Scientist: The target is adenine phosphoribosyltransferase from Bordetella bronchiseptica, possibly a single domain of it. I have two sequences, the target's and that of the 65-residue starting binder.

Target: MLLFPGTFTMQTDYAELVRRTIRSVPDWPTPGVTFRDITPVLQDPRTFRVLIDLFVYRYMRQRLDLVAGVDARGFIVGAVLAHELNLGFVPVRKKGKLPYRTVAEEYSLEYGNAAVEMHTDSVRTGQRVLLVDDLIATGGTMLAAIKLLQRLGANVVEAAAIIDLPYLGGSAQITATGTPLYTVCQYQEGD

Starting binder: MSDRFDDEEFEREYYRDRFEEMSEIYKEVKKDDEFSDEEKELVKERYERISSDYREFLKELEERR

Predicted structure:
């Protein structure tokens, strides 16, 4: 007997449709790397609608005040989702790209450092924020964005992305901070 | 695994699944005192839009037959 589900019952099939539509480009940009290109998902109106609806139906069940999106592809999903949920959108940008008053957070790269920044007036203390990017690899950018939002007084209720590459460790580091993470699909090493 | 790219069959399942999911969300949110009146109204408006889209989709299919 089927009981009435409390979640999107076809989510696995729709997540798989998104995954199958992502283009995997072996040995790009360098040998040994497989680039996961979301462009075909964005170009196809059916699959793009499916992708956005996966986030919408999840987050309509949650009380959110704001969506933050990470430079640059996190802006696409983040802005569309904010609009669908009737919320505002704020960017987390690479340092140096925002005018006006900003705060920044640094994070380590294999060779040197990078930073992201946000406007000082992006959030009010206690606002419930969803943080969105397209892909989680090593997690450095997402972790820096979480710290930055928390410094501005936000409650980061969840981080979200389209793709997780768990073998690179970023998703585990994000959840170890106590921030829940949702991703539509994953790739394992060698996929 | 079966190919889910048959346009009409995919659309039928997707429109139905969207409507059913939105119906459940609306029922849950409507009864949840943690949601504000404004938040409940936004969920209601989306439910109404999704319901209307589904009815229009079914009507369009009937007109093609």
């Amino acid at each position: 007997m089927l009981l009435f589900p409390g979640t999107f019952t076809m989510q696995t099939d729709y997540a798989e449709l998104v995954r199958r539509t992502i283009r995997s480009v072996p040995d790009w940009p360098t040998p040994g790397v497989t680039f996961r290109d979301i462009t075909p998902v964005l170009q196809d109106p059916r699959t793009f609608r499916v992708l956005i609806d996966l986030f919408v139906y999840r987050y309509m069940r949650q009380r959110l005040d704001l969506v933050a999106g990470v430079d640059a592809r996190g802006f696409i999903v983040g802005a569309v989702l904010a609009h669908e949920l009737n919320l505002g959108f704020v960017p987390v940008r690479k340092k140096g790209k925002l005018p006006y008053r900003t705060v920044a957070e640094e994070y380590s790269l294999e060779y040197g450092n990078a930073a992201v920044e946000m406007h000082t007036d992006s959030v009010r203390t206690g606002q419930r924020v969803l943080l969105v990017d397209d892909l989680i690899a090593t997690g450095g950018t997402m972790l820096a964005a979480i710290k930055l939002l928390q410094r501005l007084g936000a409650n980061v209720v969840e981080a979200a992305a389209i793709i997780d590459l768990p073998y690179l460790g970023g998703s585990a580091q994000i959840t170890a901070t106590g921030t829940p993470l949702y991703t539509v699909c994953q790739y394992q090493e060698g996929d | 695994m079966s190919d889910r790219f048959d346009d009409e069959e995919f659309e039928r399942e997707y429109y139905r699944d969207r409507f059913e999911e939105m119906s459940e969300i609306y029922k849950e949110v409507k009864k949840d005192d943690e949601f504000s009146d404004e938040e409940k109204e936004l969920v209601k408006e989306r439910y109404e839009r999704i319901s209307s889209d589904y009815r229009e989709f079914l009507k369009e299919l009937e007109e093609r037959r």

Colleague: All we say about structure or binding here comes from computer prediction; none of it has been measured.

Scientist: The first step combines Ile25Glu, in the binder's helix 1, with Glu34Asp, in its loop. For binding to the target, is this variant predicted to be an upgrade or a downgrade?

Colleague: A downgrade, by prediction, so the starting binder remains the working design. Ile25 lies against target Tyr57 and Arg61, while Glu34 pairs with target Arg63. The variant's modelled pose is too uncertain to show what replaces those contacts. Charge at 25 may suit the nonpolar packing poorly, but the two substitutions aren't separated.

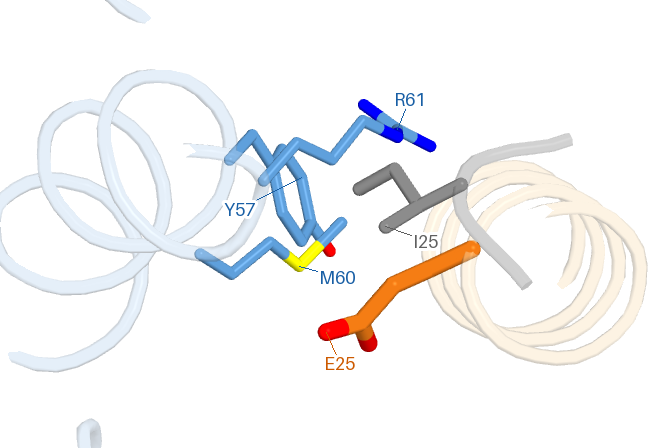
Close-up of Ile25Glu near target Tyr57, Met60 and Arg61, with the old side chain in gray, the new one in orange and the target's residues in blue. These views use one predicted model apiece and draw its polar contacts as dashes; the text goes by what most predictions agree on, which may be fewer bonds.

Scientist: Next come Phe5Val in the loop, Met22Trp in helix 1 and Arg46Val in helix 2. Does the trio sacrifice predicted binding strength?

Colleague: Yes, a large loss is predicted, and the working design stands. Phe5 packs against target Leu17, Met22 against target Met60, and Arg46 forms salt bridges with target Asp53 and Glu84. Valine can't form those salt bridges, which may contribute. With no reliable pose for the variant, the blame can't be divided.

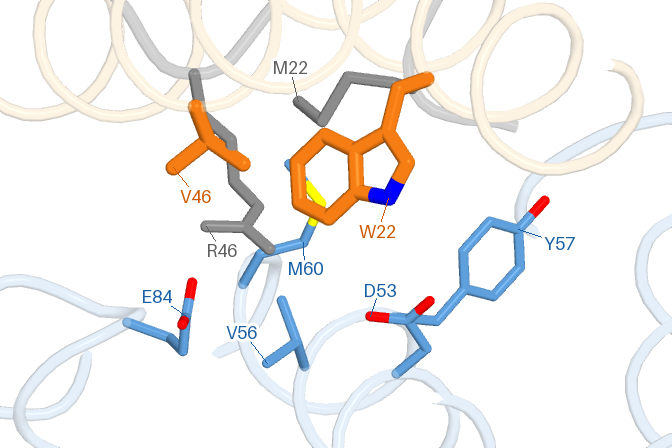
Close-up of Arg46Val and Met22Trp, with target Asp53, Val56, Tyr57, Met60 and Glu84.

Scientist: Glu39His changes a single residue in helix 2. Is it predicted to be worse at binding the target than the working design?

Colleague: No, it is predicted to be far better, and it becomes the working design. Glu39 makes only marginal contact with target Arg63. His39 packs on target Met60, and its side chain hydrogen-bonds to that residue's backbone. A side chain that is both polar and aromatic plausibly suits this spot. Elsewhere, Glu11 gains a salt bridge with target Arg49.

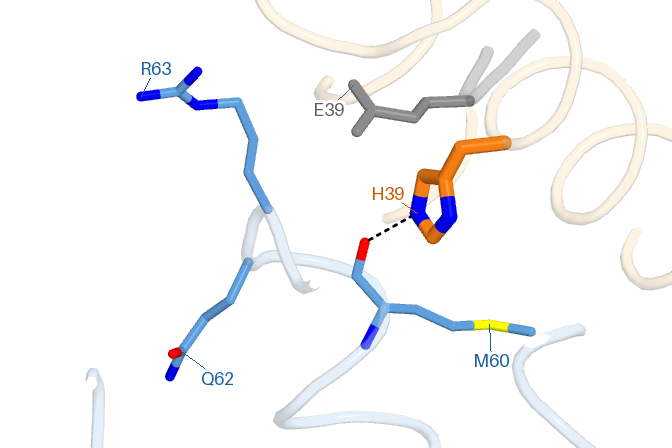
Close-up of Glu39His, with target Met60, Gln62 and Arg63.

Scientist: Now Glu13Lys and Glu20Asp, both in helix 1, plus Phe35Leu in the loop. Upgrade or downgrade?

Colleague: A predicted downgrade, so none is carried forward. Lys13 gains a salt bridge with target Asp13, and position 20 has little contact either way. Phe35 spans target Arg61, Gln62 and Arg63, whereas Leu35 keeps only Arg63, perhaps because it is smaller. Salt bridges from Glu11 and Glu34 also vanish, and the model can't say which substitution matters most.

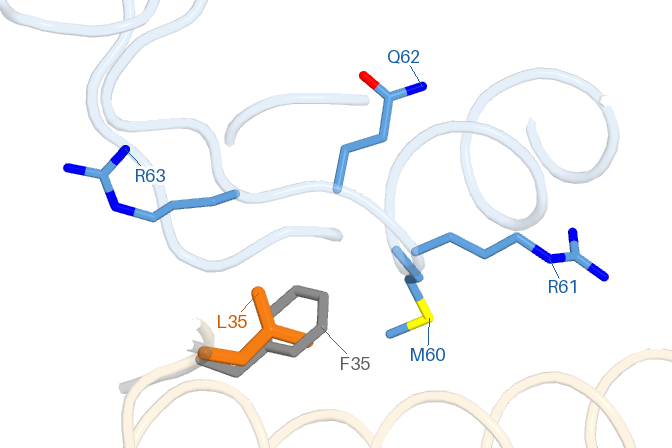
Close-up of Phe35Leu, with target Met60, Arg61, Gln62 and Arg63.

Scientist: Position 25 again, this time Ile25Phe alone. Does the larger ring sacrifice predicted strength?

Colleague: Yes, some strength is predicted to be lost, and Ile25 stays. Phe25 still packs on target Arg61 but trades target Tyr57 for Met60. The added bulk may shift the binder: Asp7 and Glu11 lose salt bridges with target Arg46 and Arg49, although Phe5 gains contacts.

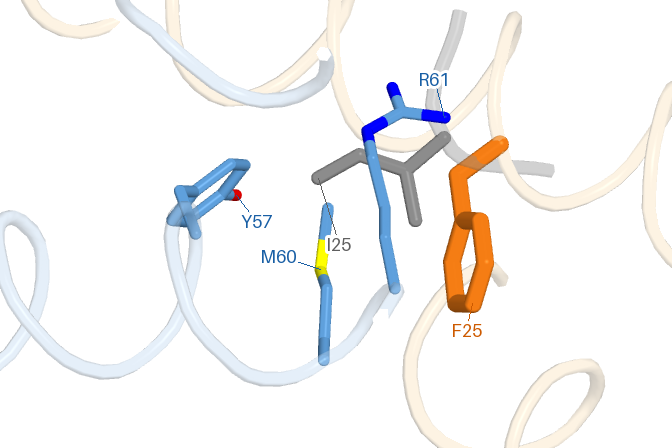
Close-up of Ile25Phe, with target Tyr57, Met60 and Arg61.

Scientist: Phe10Ile and Glu11Trp are neighbors in helix 1. Is the pair predicted to bind worse than the working design?

Colleague: Yes, it is predicted to be worse, and the working design is unchanged. Phe10 packs on target Tyr14, Leu17, Arg46 and Val50; Ile10 holds none of them steadily. Trp11 packs on target Arg46 and Val50 but, being uncharged, gives up Glu11's salt bridges with Arg46 and Arg49. Either loss could matter.

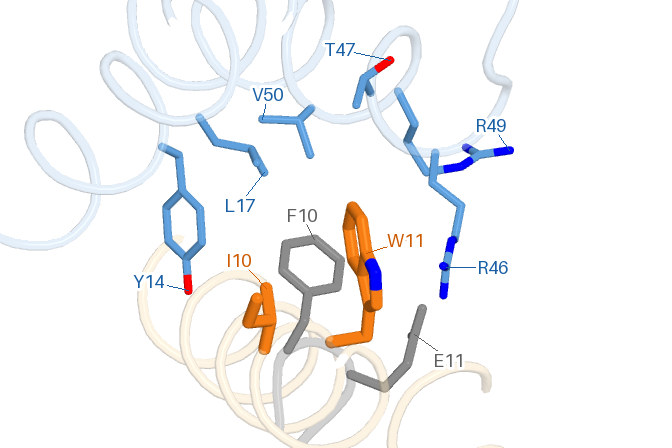
Close-up of Glu11Trp and Phe10Ile, with target Tyr14, Leu17, Arg46, Thr47, Arg49 and Val50.

Scientist: His39Ile puts a nonpolar side chain at 39. Upgrade or downgrade?

Colleague: A downgrade, according to the prediction, so His39 stays. Ile39 packs on target Arg61 instead of Met60, and its side chain can't make the hydrogen bond to Met60's backbone. That lost polarity is a likely factor. Salt bridges from Asp7, Glu11 and Glu21 disappear too, while Arg18 gains one with target Asp53.

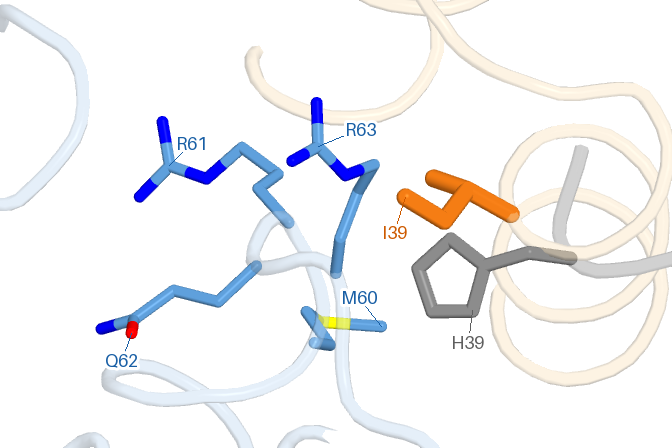
Close-up of His39Ile, with target Met60, Arg61, Gln62 and Arg63.

Scientist: Then Phe5Trp in the loop, with Tyr47Leu and Ile50Val in helix 2. Does this combination sacrifice predicted strength?

Colleague: No, strength is predicted to improve, and all three substitutions are carried forward. Phe5 packs on target Arg20 here. Trp5 packs on target Leu17, Arg46 and Val50 and hydrogen-bonds to Thr47. Its larger aromatic surface and polar group may help, and positions 47 and 50 have little or no contact before or after. Still, the trio is only modelled together. Asp7 and Glu11 lose salt bridges, while Arg18 gains one with target Asp53.

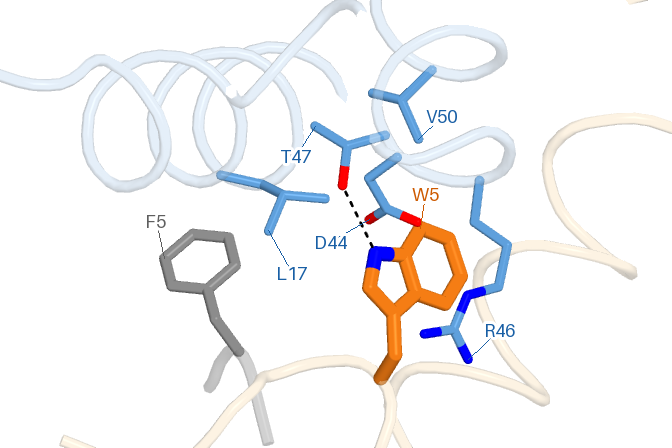
Close-up of Phe5Trp, the old binder laid onto the new pose, with target Leu17, Asp44, Arg46, Thr47 and Val50.

Scientist: Leu42Asn and Arg46Phe both fall in helix 2. Is this pair predicted to be worse than the working design?

Colleague: No, it is predicted to be better, and it becomes the working design. Leu42 packs on target Met60, Leu85 and Asn86. Asn42 keeps Asn86 and adds a side-chain hydrogen bond to the backbone of target Glu84. Arg46 gives up salt bridges with target Asp53 and Glu84, yet Phe46 still packs on Val56 and Met60. A bulky nonpolar ring may suit those two, though the gain can't be assigned to either substitution.

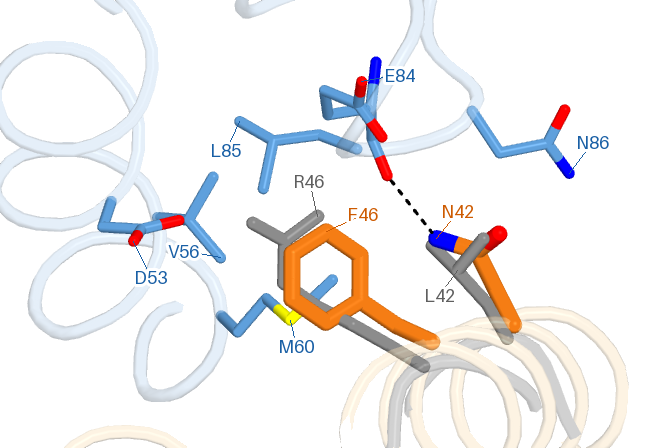
Close-up of Arg46Phe and Leu42Asn, with target Asp53, Val56, Met60, Glu84, Leu85 and Asn86.

Scientist: Val43Leu adds a little bulk in helix 2. Upgrade or downgrade?

Colleague: A severe downgrade, by prediction, so Val43 stays. Both side chains pack on target Met60, but with Leu43 the binder's Met22 loses its own packing there. Crowding around Met60 is a possible reason, though the contacts alone don't account for so large a drop.

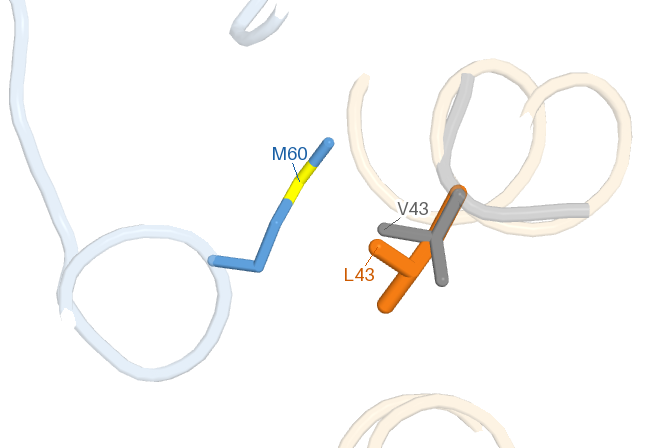
Close-up of Val43Leu, with target Met60.

Scientist: Glu24Pro is in the middle of helix 1. Does it sacrifice predicted strength?

Colleague: Yes, a great deal by prediction, and Glu24 is kept. Neither residue has a steady contact with the target. Proline tends to disrupt helices, so the harm probably arrives indirectly: Glu21 loses its packing on target Tyr57 and its salt bridge with Arg61, and Met22 moves off Met60.

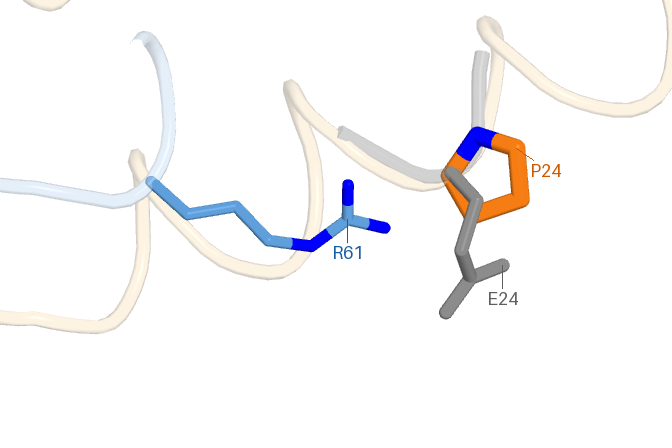
Close-up of Glu24Pro, with target Arg61.

Scientist: His39Val comes with Asn42Lys, both in helix 2. Worse than the working design?

Colleague: Yes, far worse by prediction, and neither is kept. Val39 has no steady contact, losing both the packing on target Met60 and the hydrogen bond to its backbone. Lys42 packs on target Met60 and Asn86 and swaps the hydrogen bond at Glu84's backbone for one at Leu85's. The loss of His39's polar group fits the result, but Lys42 may share the blame.

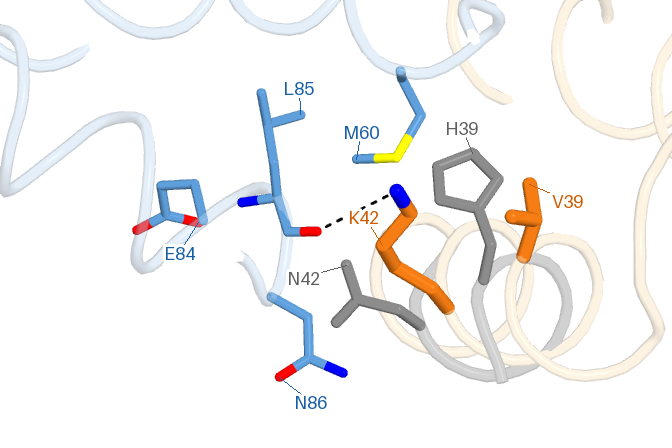
Close-up of Asn42Lys and His39Val, with target Met60, Glu84, Leu85 and Asn86.

Scientist: Trp5Met in the loop joins Glu13Asp and Glu21Gln in helix 1. Upgrade or downgrade?

Colleague: A predicted downgrade, so the working design holds. Met5 loses every steady contact Trp5 has. Asp13 gains hydrogen bonds with target Thr12 and Tyr14. Gln21 still packs on target Phe8 and Tyr57 but, lacking charge, can't keep the salt bridge with Arg61. The losses at 5 and 21 are both candidates.

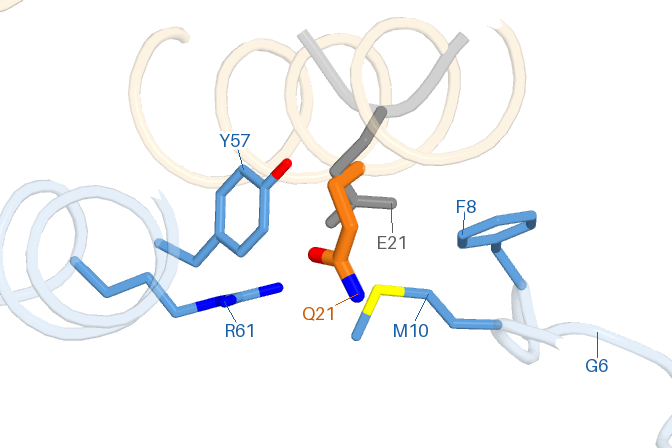
Close-up of Glu21Gln, with target Gly6, Phe8, Met10, Tyr57 and Arg61.

Scientist: Glu21Lys and Ile25Val, in helix 1, arrive with Glu34Gln in the loop. Does this set sacrifice predicted strength?

Colleague: Yes, strength is predicted to fall, and the set is dropped. Lys21 puts a positive charge near target Arg61, where Glu21 forms a salt bridge. Val25 keeps Arg61 but loses Tyr57, and Gln34 packs on target Arg63 without the salt bridge. Losing negative charge beside arginines is a likely cost, though the shares are unknown.

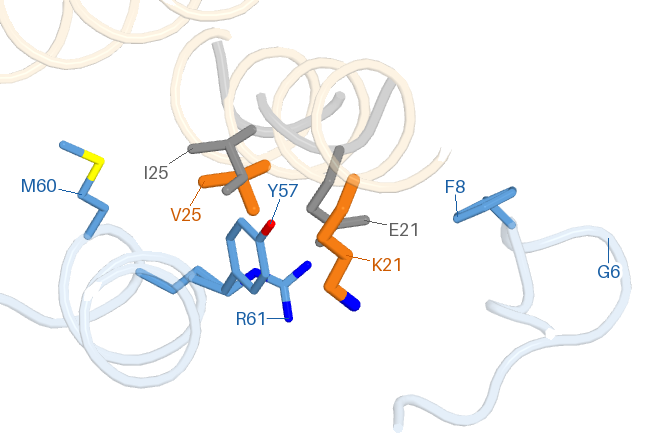
Close-up of Glu21Lys and Ile25Val, with target Gly6, Phe8, Tyr57, Met60 and Arg61.

Scientist: Tyr15Leu and Arg18His are both in helix 1. Is the pair predicted to be worse?

Colleague: Yes, much worse, by prediction, and the working design remains. Tyr15 only grazes target Arg49, and Leu15 has no steady contact. His18 packs on target Asp53 and Tyr57 and hydrogen-bonds to Tyr57, but Arg18's salt bridge with Asp53 is gone. Trp5 also loses its hydrogen bond to target Thr47. Weaker charge pairing at 18 may contribute; the pair doesn't settle it.

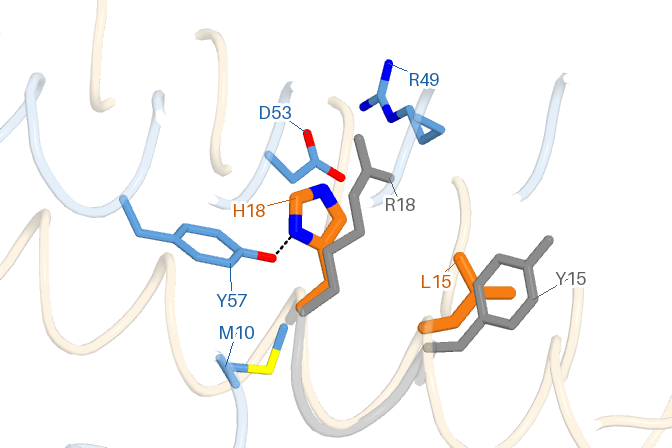
Close-up of Arg18His and Tyr15Leu, with target Met10, Arg49, Asp53 and Tyr57.

Scientist: So which design is the overall best?

Colleague: The one formed when Leu42Asn and Arg46Phe join Glu39His, Phe5Trp, Tyr47Leu and Ile50Val. It is predicted to be far better than the starting binder.

Final binder: MSDRWDDEEFEREYYRDRFEEMSEIYKEVKKDDEFSDEHKENVKEFLERVSSDYREFLKELEERR

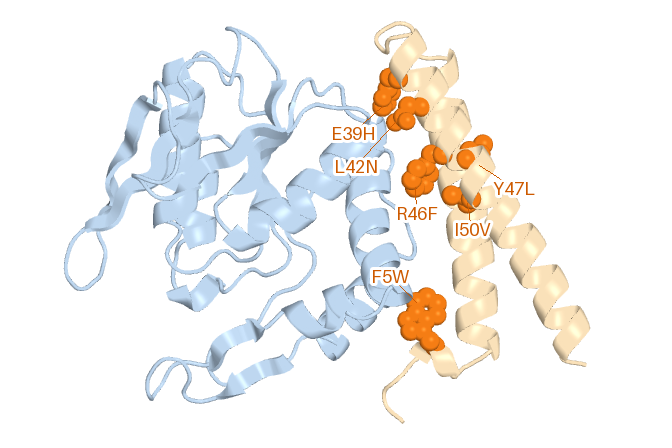
The whole final complex, with the target in pale blue, the binder in pale orange and the side chains that differ from the start as orange spheres.

Scientist: What does this target want from a binder?

Colleague: The predictions favor a nonpolar patch ringed by matched charges. The clearest lesson is at 39: histidine, which both packs on target Met60 and hydrogen-bonds to its backbone, outranks glutamate and isoleucine in single substitutions. Near the same methionine, valine is favored over leucine at 43. Isoleucine is favored over phenylalanine at 25, so extra bulk isn't always welcome.

Other preferences rest on combined substitutions and are less certain: tryptophan at 5, phenylalanine at 10, 35 and 46, and asparagine at 42. Glutamates at 21 and 34 face target Arg61 and Arg63, and Arg18 faces target Asp53; keeping those charges looks prudent. Tyr14, Asp17 and Glu28 also make contacts, but no step tests them.

What to avoid is proline at 24, within helix 1, even though that position has no steady contact with the target. A residue can matter to predicted binding through the shape it supports.